# Editing an antibody against a bacterial NifU domain

The target is a bacterial NIF system FeS cluster assembly NifU C-terminal domain-containing protein: MFERVEAVIDHLRPALQSDGGDVELVDVNDGIVTLHLLGACSGCPMSTMTLKMGIERAIKQSVPEILEVIAV

The starting binder is an antibody Fv: VH: EVQLVQSGAEVKKPGSSVKVSCKASGYTLSTYGFSWVRQAPGQGLEWMGEILSSIGLLYYAQKFQGRVTITADESTSTAYMELSSLRSEDTAVYYCARDIGFFPEPAYWGQGTLVTVSS VL: NFMLTQPHSVSESPGKTVTISCTRSSGSISSAPVQWYQQRPGSAPTTVIYRNDQRLSGVPDRFSGSIDSSSNSASLTISGLKTEDEADYYCQSYDSSTTDLVFGGGTKLTVL

This is the structural model for those sequences.
């Protein structure tokens, strides 16, 4: 599970970095993905929300077993 | 400066297909999403879908699933939307919009393409 | 799914302030960002506000966006109204399960 989610995140990373942000995969447990948002996206609540929503959408498309994505 | 130039107006018969183009200038396609939004005469806005071509992500509104195909050609900086099995209810102005980032937040809009479906 | 309800029309005099409401029928207005679009007659939409309260580059600071969780609504406020502000205004948010974009029905602003 972790490797499959990490592969999706690695695929997204160029787009995230072009937006001035980055992401770290912290954990995948019981269908819940935990992320650490980095850079420009880490201190702005609305930018964080849109970034998390976009990442969650991409993960769920590729790994449909994932139920929820949490950003910390 | 971001500019989106769409293909010209089209008149189509019911049952046919239409493919609208949207050429972007002033940036690379690879970092931004492109949304497609339509507006029937006298009506509001309706989202059709999005492409983020650099990473192959495609999202279609459920209403259009199976009838809409969104593609992009990075070499020409052009996005495309094709709508098949046209009906008179598909008569609308079709807009492309570049998103702010990879999440669908339309920011910069094309001029629109009128598609008229009539018998 | 949910609906975003806007008044069909509003009007106000030049120099005054108008607020256009956008009420979410189910789920929290705060669960997803809200955008606002302006569409002048015969023209393409333009984005005015994104992510609840951020102005797109080139948008005058007399345009502002806000969220009210208690009424489950978003608002576009236009101060110092000018005749060129006469347009249709649409709010937009997202379905929480599909992330599909959902638009409000639009509000025609008349500047008298």
């Amino acid at each position: 599970m972790f490797e499959r989610v990490e592969a999706v995140i690695d695929h997204l990373r160029p787009a995230l970095q072009s937006d001035g942000g980055d992401v770290e995969l912290v954990d995948v447990n019981d269908g819940i993905v935990t992320l650490h948002l980095l850079g420009a996206c880490s201190g702005c609540p609305m930018s964080t929300m849109t970034l998390k929503m976009g990442i969650e959408r991409a993960i769920k498309q590729s790994v449909p077993e994932i139920l929820e994505v949490i950003a910390v | 400066e971001v500019q989106l130039v769409q293909s010209g107006a089209e008149v189509k018969k019911p049952g046919s297909s239409v493919k609208v183009s949207c050429k972007a200038s002033g940036y690379t396609l690879s970092t931004y999403g492109f949304s497609w939004v339509r507006q029937a005469p006298g009506q509001g806005l309706e989202w059709m879908g999005e492409i983020l071509s650099s990473i192959g992500l495609l999202y279609y509104a459920q209403k259009f699933q199976g009838r809409v195909t969104i593609t992009a050609d990075e070499s020409t900086s052009t996005a495309y939307m094709e709508l098949s099995s046209l009906r008179s209810e598909d008569t609308a102005v079709y807009y492309c919009a570049r998103d702010i980032g990879f999440f669908p937040e339309p920011a910069y809009w094309g001029q629109g393409t009128l598609v008229t479906v009539s018998s | 799914n949910f609906m975003l309800t806007q008044p069909h029309s509003v009007s106000e005099s030049p120099g005054k302030t108008v607020t256009i409401s956008c009420t979410r029928s189910s789920g929290s207005i705060s669960s997803a960002p809200v955008q606002w679009y302006q569409q002048r007659p015969g023209s393409a939409p333009t984005t005015v506000i994104y992510r609840n309260d951020q102005r797109l580059s080139g948008v005058p600071d007399r345009f502002s966006g806000s969220i009210d969780s208690s009424s489950n609504s978003a608002s576009l406020t236009i101060s110092g109204l000018k005749t060129e502000d006469e347009a249709d205004y649409y709010c937009q948010s997202y379905d929480s399960s599909t992330t599909d974009l959902v638009f409000g029905g639009g509000t025609k602003l008349t500047v008298l």

The site is largely helical. Heavy F102 and F103 in CDR-H3 cover target A15, L16, T50, L51, M53 and G54, while CDR-H2 reaches target H11, L12 and Q61. The light chain meets the stretch around target M46, and both chains contact target R57.

All structures and binding effects here are predicted by a model, and none is an experimental finding. Numbering is sequential along each chain. Each round edits the best design so far, called the reference, and is compared with it.

## Round 1

What does heavy Y59K with light R51F do? The CDR-H2 tyrosine lies against target R57 and Q61. The CDR-L2 arginine contacts target M46 and T50 and hydrogen-bonds to S47.

Prediction: The variant ranks far worse and cannot be placed reliably on the target. Lysine may be repelled by target R57, though either edit could be responsible.

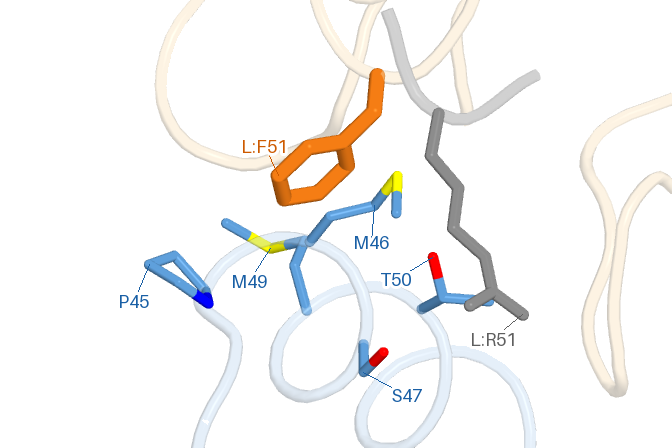
Light R51F near target M46, S47 and T50, with the old side chain gray, the new one orange and target residues blue. Here and below, any dashes link polar atoms that lie close in one sampled model; some don't hold up in repeat predictions, and the text doesn't count them.

## Round 2

How does light S31L/Y94W fare? S31 in CDR-L1 grazes target M49, and Y94 in CDR-L3 rests on target M53.

Prediction: It ranks far worse, with no dependable binding geometry. Both replacements are bulkier, so crowding is one possible cause.

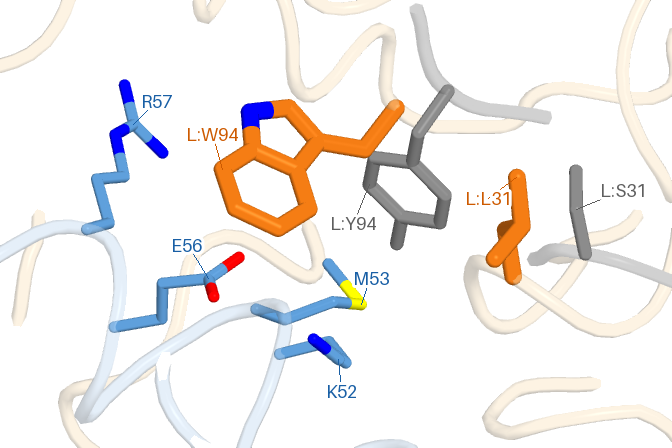
Light S31L/Y94W with target K52, M53, E56 and R57.

## Round 3

What follows from heavy I100H with light R51T? The CDR-H3 isoleucine just reaches target D19, while the arginine meets target M46, S47 and T50.

Prediction: The rank is about the same, and the reference stays. Histidine finds no stable contact. Threonine still meets target M46 and T50, suggesting that the lost hydrogen bond to S47 is dispensable.

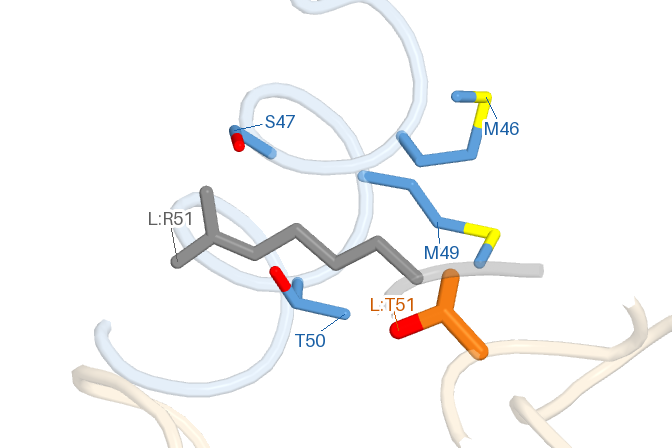
Light R51T beside target M46, S47 and T50.

## Round 4

What happens with heavy E50Q/I55L in CDR-H2? E50 forms a salt bridge with target R57. I55 sits against target H11 and L12, with a backbone hydrogen bond to H11.

Prediction: This pair ranks better and becomes the reference. Glutamine hydrogen-bonds to target R57, leucine keeps the backbone bond but packs less, and heavy T31 gains contact with target A15. A neutral amide seems an adequate partner for the arginine, but these contacts do not readily explain the gain.

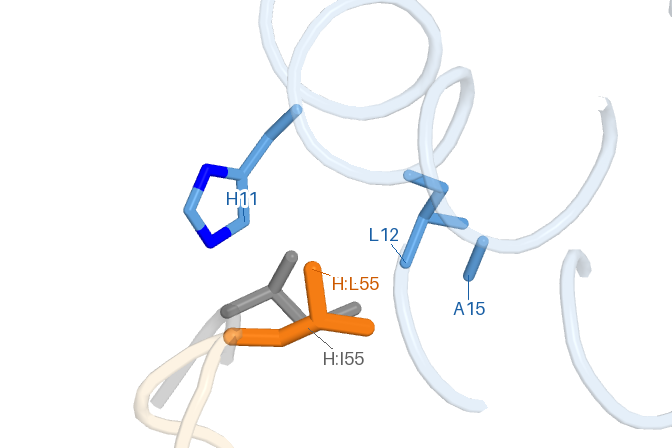
Heavy I55L beside target H11, L12 and A15.

## Round 5

Where does light S30G/T99D rank? S30 in CDR-L1 brushes target M49, and T99 in CDR-L3 leans on target R57.

Prediction: It ranks about level and is not kept. Aspartate adds a salt bridge to target R57, and glycine stays marginal. Heavy T31 and L55 gain packing, but backbone hydrogen bonds from heavy L55 and F102 disappear, perhaps offsetting the gains.

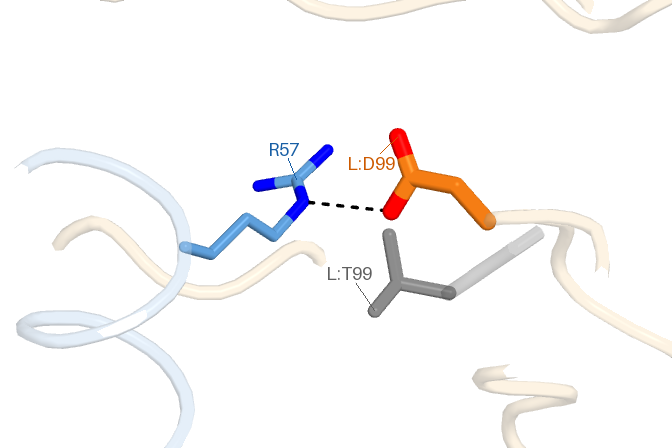
Light T99D at target R57, with the old binder laid onto the new pose.

## Round 6

What comes of heavy Q50G/G101K? Q50 hydrogen-bonds to target R57, while G101 in CDR-H3 scarcely meets target D19.

Prediction: The design ranks far worse. Lysine forms a salt bridge with target D19, but target R57 loses its hydrogen bonds to heavy Q50 and the heavy F102 backbone. Removing glutamine may cost more than the bridge returns, or lysine may strain the loop.

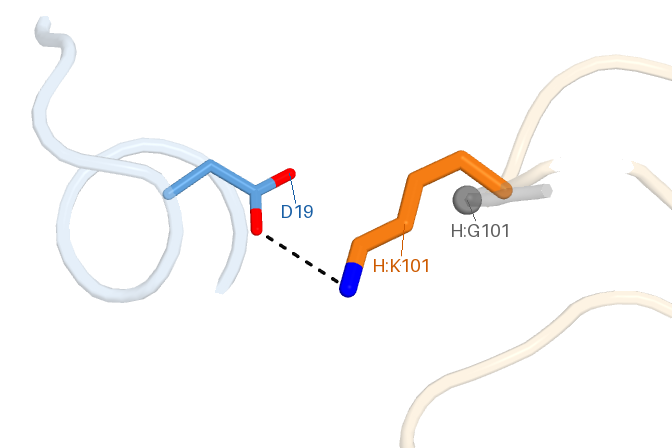
Heavy G101K beside target D19.

## Round 7

How does heavy L57Y with light R51S compare? The CDR-H2 leucine skims target L12 and Q61. The arginine lies along target M46, S47 and T50.

Prediction: The rank hardly moves, so the reference stands. Tyrosine nestles against target H11, L12 and A58, whereas serine keeps only faint contact with target S47 and T50. Extra packing on one side may balance the loss on the other.

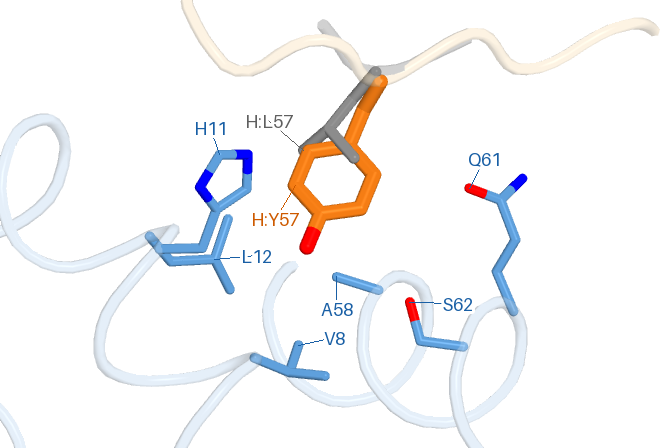
Heavy L57Y among target H11, L12, A58 and Q61.

## Round 8

What about heavy L55I with light T99S? The leucine makes a backbone hydrogen bond to target H11, and the threonine rests against target R57.

Prediction: Together they rank worse. Isoleucine regains packing with target H11 and L12, but serine hardly reaches target R57, and heavy T31 loses target A15. Either isoleucine's branching near the backbone or the loss of threonine's methyl group could matter.

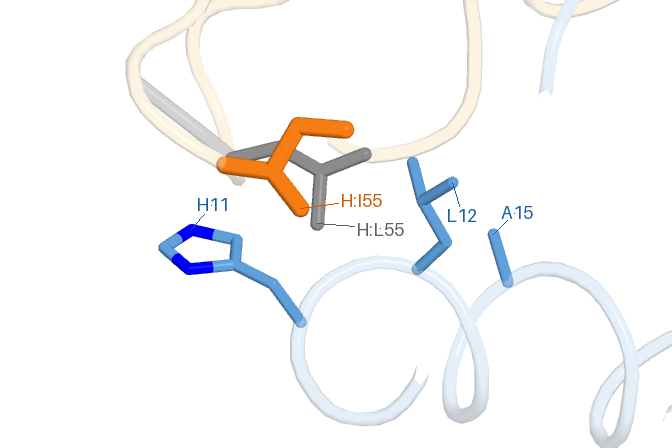
Heavy L55I near target H11, L12 and A15.

## Round 9

What is the effect of heavy G101P with light Y94S? The glycine grazes target D19, and the tyrosine covers target M53.

Prediction: The result ranks far worse, and its placement is too uncertain to read contacts. Proline may restrict CDR-H3, while serine removes a ring suited to packing against methionine.

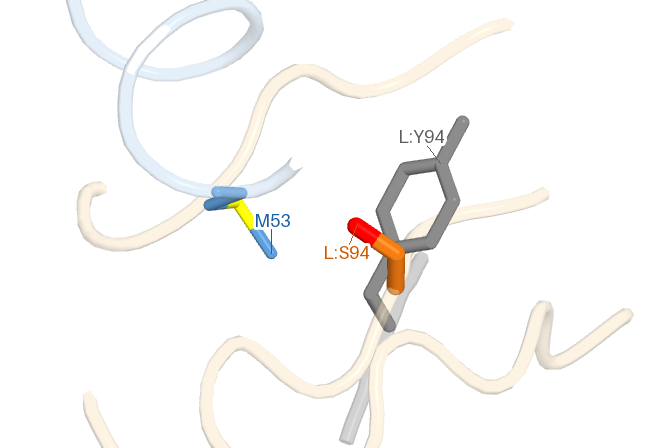
Light Y94S near target M53, with the variant laid onto the earlier design's pose.

## Round 10

How do heavy G101N and light P33L fare together? The glycine lies at the edge of target D19, and the CDR-L1 proline contacts target M49.

Prediction: They rank far worse. Asparagine hydrogen-bonds to target D19 and the A15 backbone, and leucine meets target P45, M46 and M49. However, the binder shifts, losing the heavy L55 bond to target H11 and the heavy Y59 contact with target Q61. The local gains may come at the expense of overall fit.

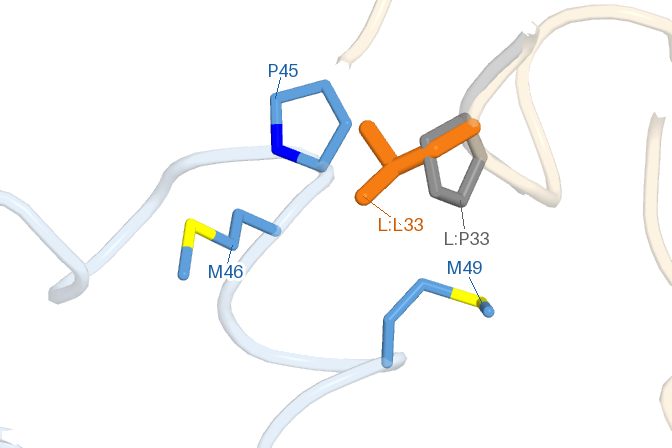
Light P33L near target P45, M46 and M49, with the old binder laid onto the new pose.

## Round 11

What does heavy L58T with light T99D do? Heavy L58 in CDR-H2 makes a backbone hydrogen bond to target Q61, and light T99 touches target R57.

Prediction: The variant ranks better, and both edits carry forward. Aspartate forms a salt bridge with target R57, while the new threonine only brushes target Q61. Heavy T31, S54 and L55 gain packing with target P14, H11 and V8, respectively. Charge pairing plausibly helps, but the same bridge brought no net gain in round 5, so the accompanying edit seems to matter.

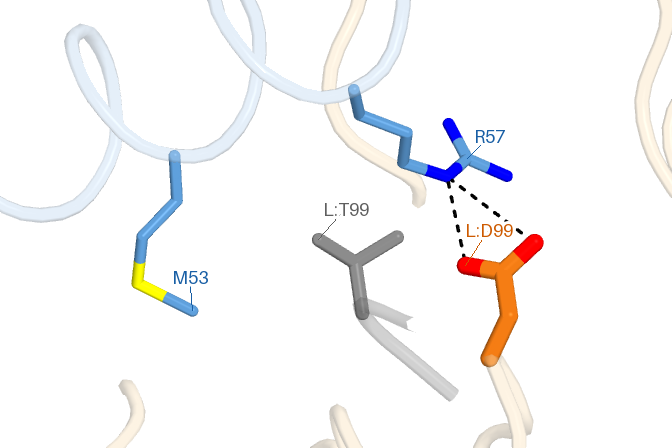
Light T99D beside target M53 and R57.

## Round 12

Where does heavy Q50V/F102M land? Q50 hydrogen-bonds to target R57, and F102 sits among target L12, A15, L16, G54 and I55.

Prediction: It ranks far worse, and the binder sits differently. Valine makes no lasting contact. Methionine adds a backbone hydrogen bond to target D19 but loses target G54 and I55. A flexible chain may fill this hydrophobic patch less well than a ring, and valine cannot replace glutamine's hydrogen bond.

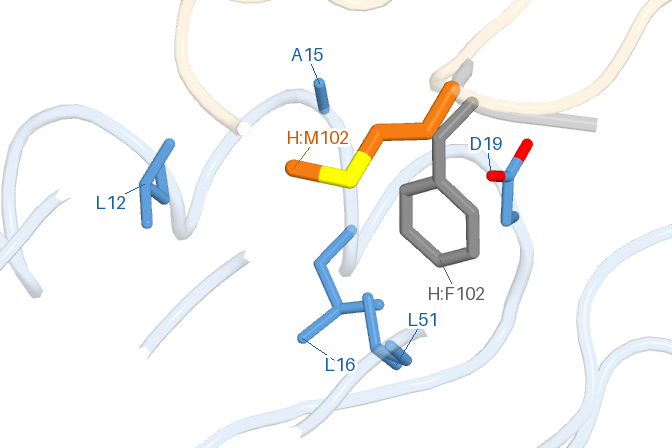
Heavy F102M near target L12, A15, L16 and D19, with the old binder laid onto the new pose.

## Round 13

What if heavy Q50E/L55I restores two starting residues? Q50 bonds to target R57, and L55 now contacts target V8, H11 and L12.

Prediction: The reversal ranks worse. Glutamate recovers its salt bridge, but isoleucine packs only against target H11. With rounds 4 and 8, this suggests that leucine's shape suits the helix, although it never changes alone.

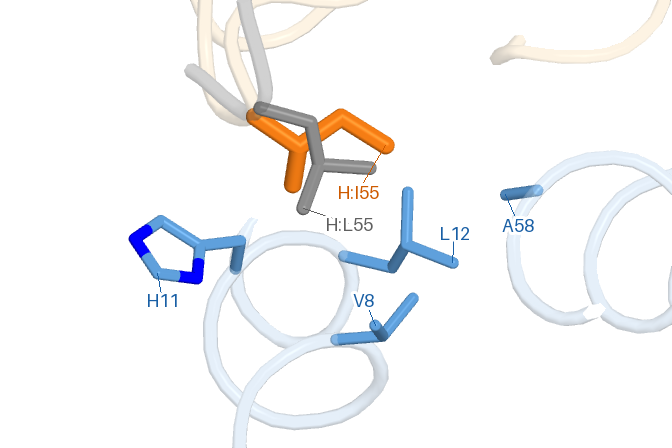
Heavy L55I with target V8, H11 and L12.

## Round 14

What follows from heavy E105K with light D99N? The CDR-H3 glutamate skims target T50, and the aspartate pairs with target R57.

Prediction: This design ranks worse and adopts another pose. Lysine forms a salt bridge with target D19, while asparagine leaves target R57 and just reaches P45. The more positive charge may favor this different arrangement.

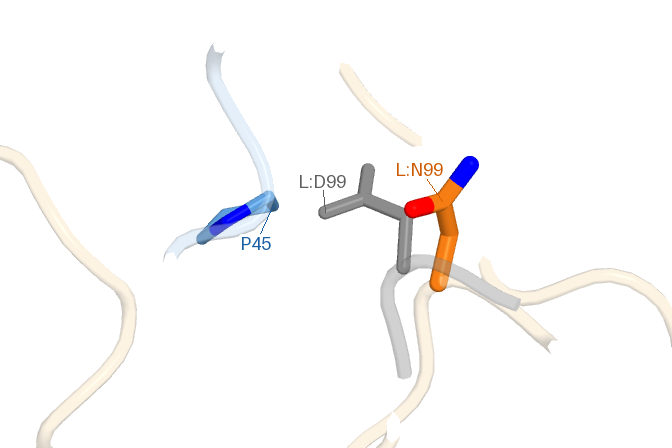
Light D99N near target P45, with the old binder laid onto the new pose.

## Round 15

How does heavy S54G/G101H compare? S54 in CDR-H2 rests on target H11, while G101 now has no consistent target contact.

Prediction: It ranks better and becomes the reference. The new glycine makes a backbone hydrogen bond to target H11. Histidine lies against target A15 and L51 and hydrogen-bonds to D19. Its polar ring may suit this mix of hydrophobic and acidic neighbors, while glycine may let CDR-H2 settle closer.

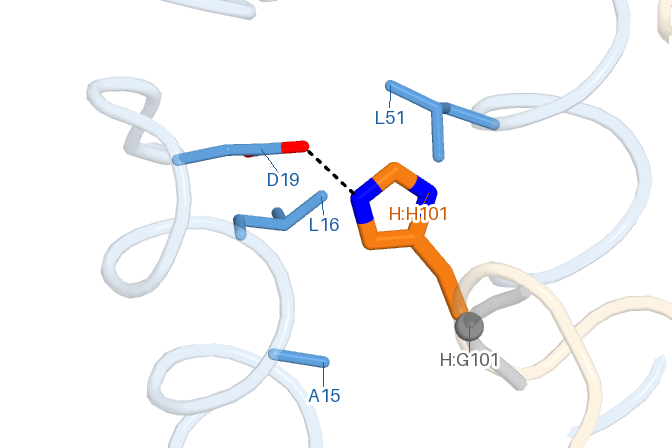
Heavy G101H among target A15, L16, D19 and L51.

## Round 16

What happens with heavy T31N/H101L? T31 in CDR-H1 contacts target P14 and A15, and H101 engages target A15, D19 and L51.

Prediction: The pair ranks far worse. Both new residues contact only target A15, and heavy Y32 and G54 lose their hydrogen bonds to target S18 and H11. Leucine's side chain cannot bond to target D19, which probably contributes.

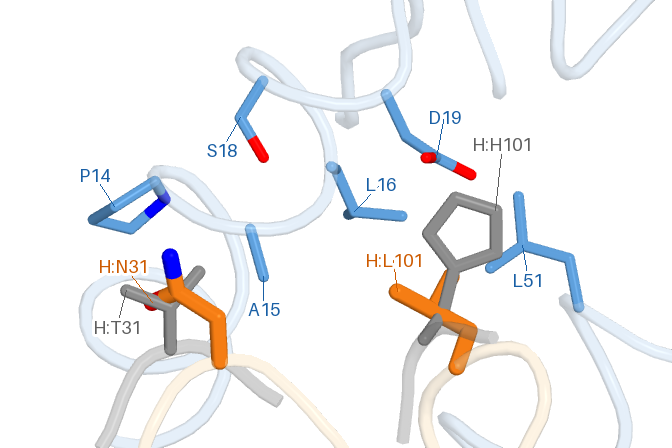
Heavy T31N/H101L near target P14, A15, D19 and L51.

## Round 17

What comes of heavy G54L/L55F? The glycine's backbone bonds to target H11, and L55 spans target V8, H11 and L12.

Prediction: These edits rank far worse. The new leucine only grazes target H11, phenylalanine misses target V8, and CDR-H1 loses contacts with target P14, A15 and S18. The added bulk may push the heavy chain away from this helix.

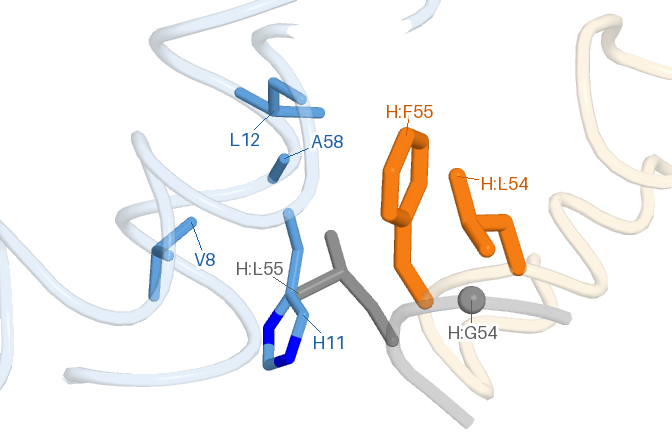
Heavy G54L/L55F beside target V8, H11 and L12.

## Round 18

What about heavy L57G with light R51K? The leucine lies against target A58 and Q61. The arginine contacts target M46, S47 and T50, hydrogen-bonding to S47.

Prediction: The variant ranks far worse. Lysine keeps the packing and moves its hydrogen bond to target T50, while glycine retains only slight contact with target Q61. Heavy G54 also loses its bond to target H11. Since light position 51 tolerated threonine and serine in other pairs, removing the leucine is the likelier cause.

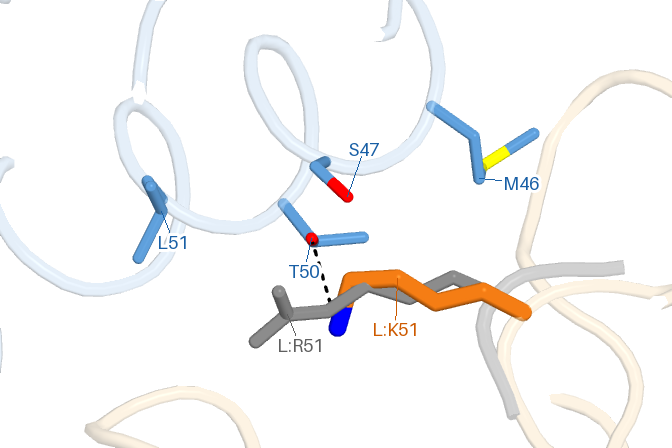
Light R51K beside target M46, S47 and T50.

## What does this target want from a binder?

The best design comes from round 15: VH: EVQLVQSGAEVKKPGSSVKVSCKASGYTLSTYGFSWVRQAPGQGLEWMGQILSGLGLTYYAQKFQGRVTITADESTSTAYMELSSLRSEDTAVYYCARDIHFFPEPAYWGQGTLVTVSS VL: NFMLTQPHSVSESPGKTVTISCTRSSGSISSAPVQWYQQRPGSAPTTVIYRNDQRLSGVPDRFSGSIDSSSNSASLTISGLKTEDEADYYCQSYDSSTDDLVFGGGTKLTVL

It carries heavy E50Q/S54G/I55L/L58T/G101H and light T99D. It ranks far better than the start, and its interface is predicted with confidence.

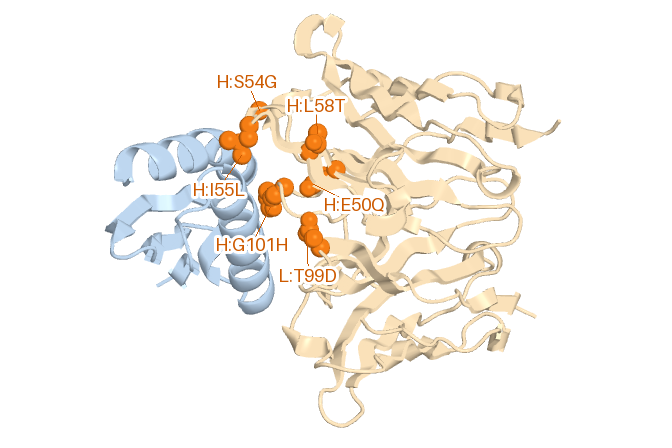
The final complex, with the target pale blue, the binder pale orange and side chains that differ from the start as orange spheres.

Edits came in pairs, so preferences at single positions are inferences. The predictions favor an aromatic center: heavy F102 between the target helices at L12, L16, L51 and I55, with heavy F103 and light Y94 against target M53. Leucines at heavy 55 and 57 extend the packing toward target V8 and A58, and heavy Y59 covers target R57 and Q61.

Around that center, they favor well-placed polar partners: neutral heavy Q50 and acidic light D99 for target R57, and heavy H101 for target D19. Glycine at heavy 54 offers its backbone to target H11. Light 51 appears more permissive, accepting small polar residues.

The predictions argue against extra bulk at heavy 54 and 55, stripping the side chain from heavy 50 or 57, replacing the contacting aromatics, and changes that shift the pose. A new salt bridge or hydrogen bond is not enough by itself: several variants gain one to target D19 and still rank worse as the surrounding fit changes.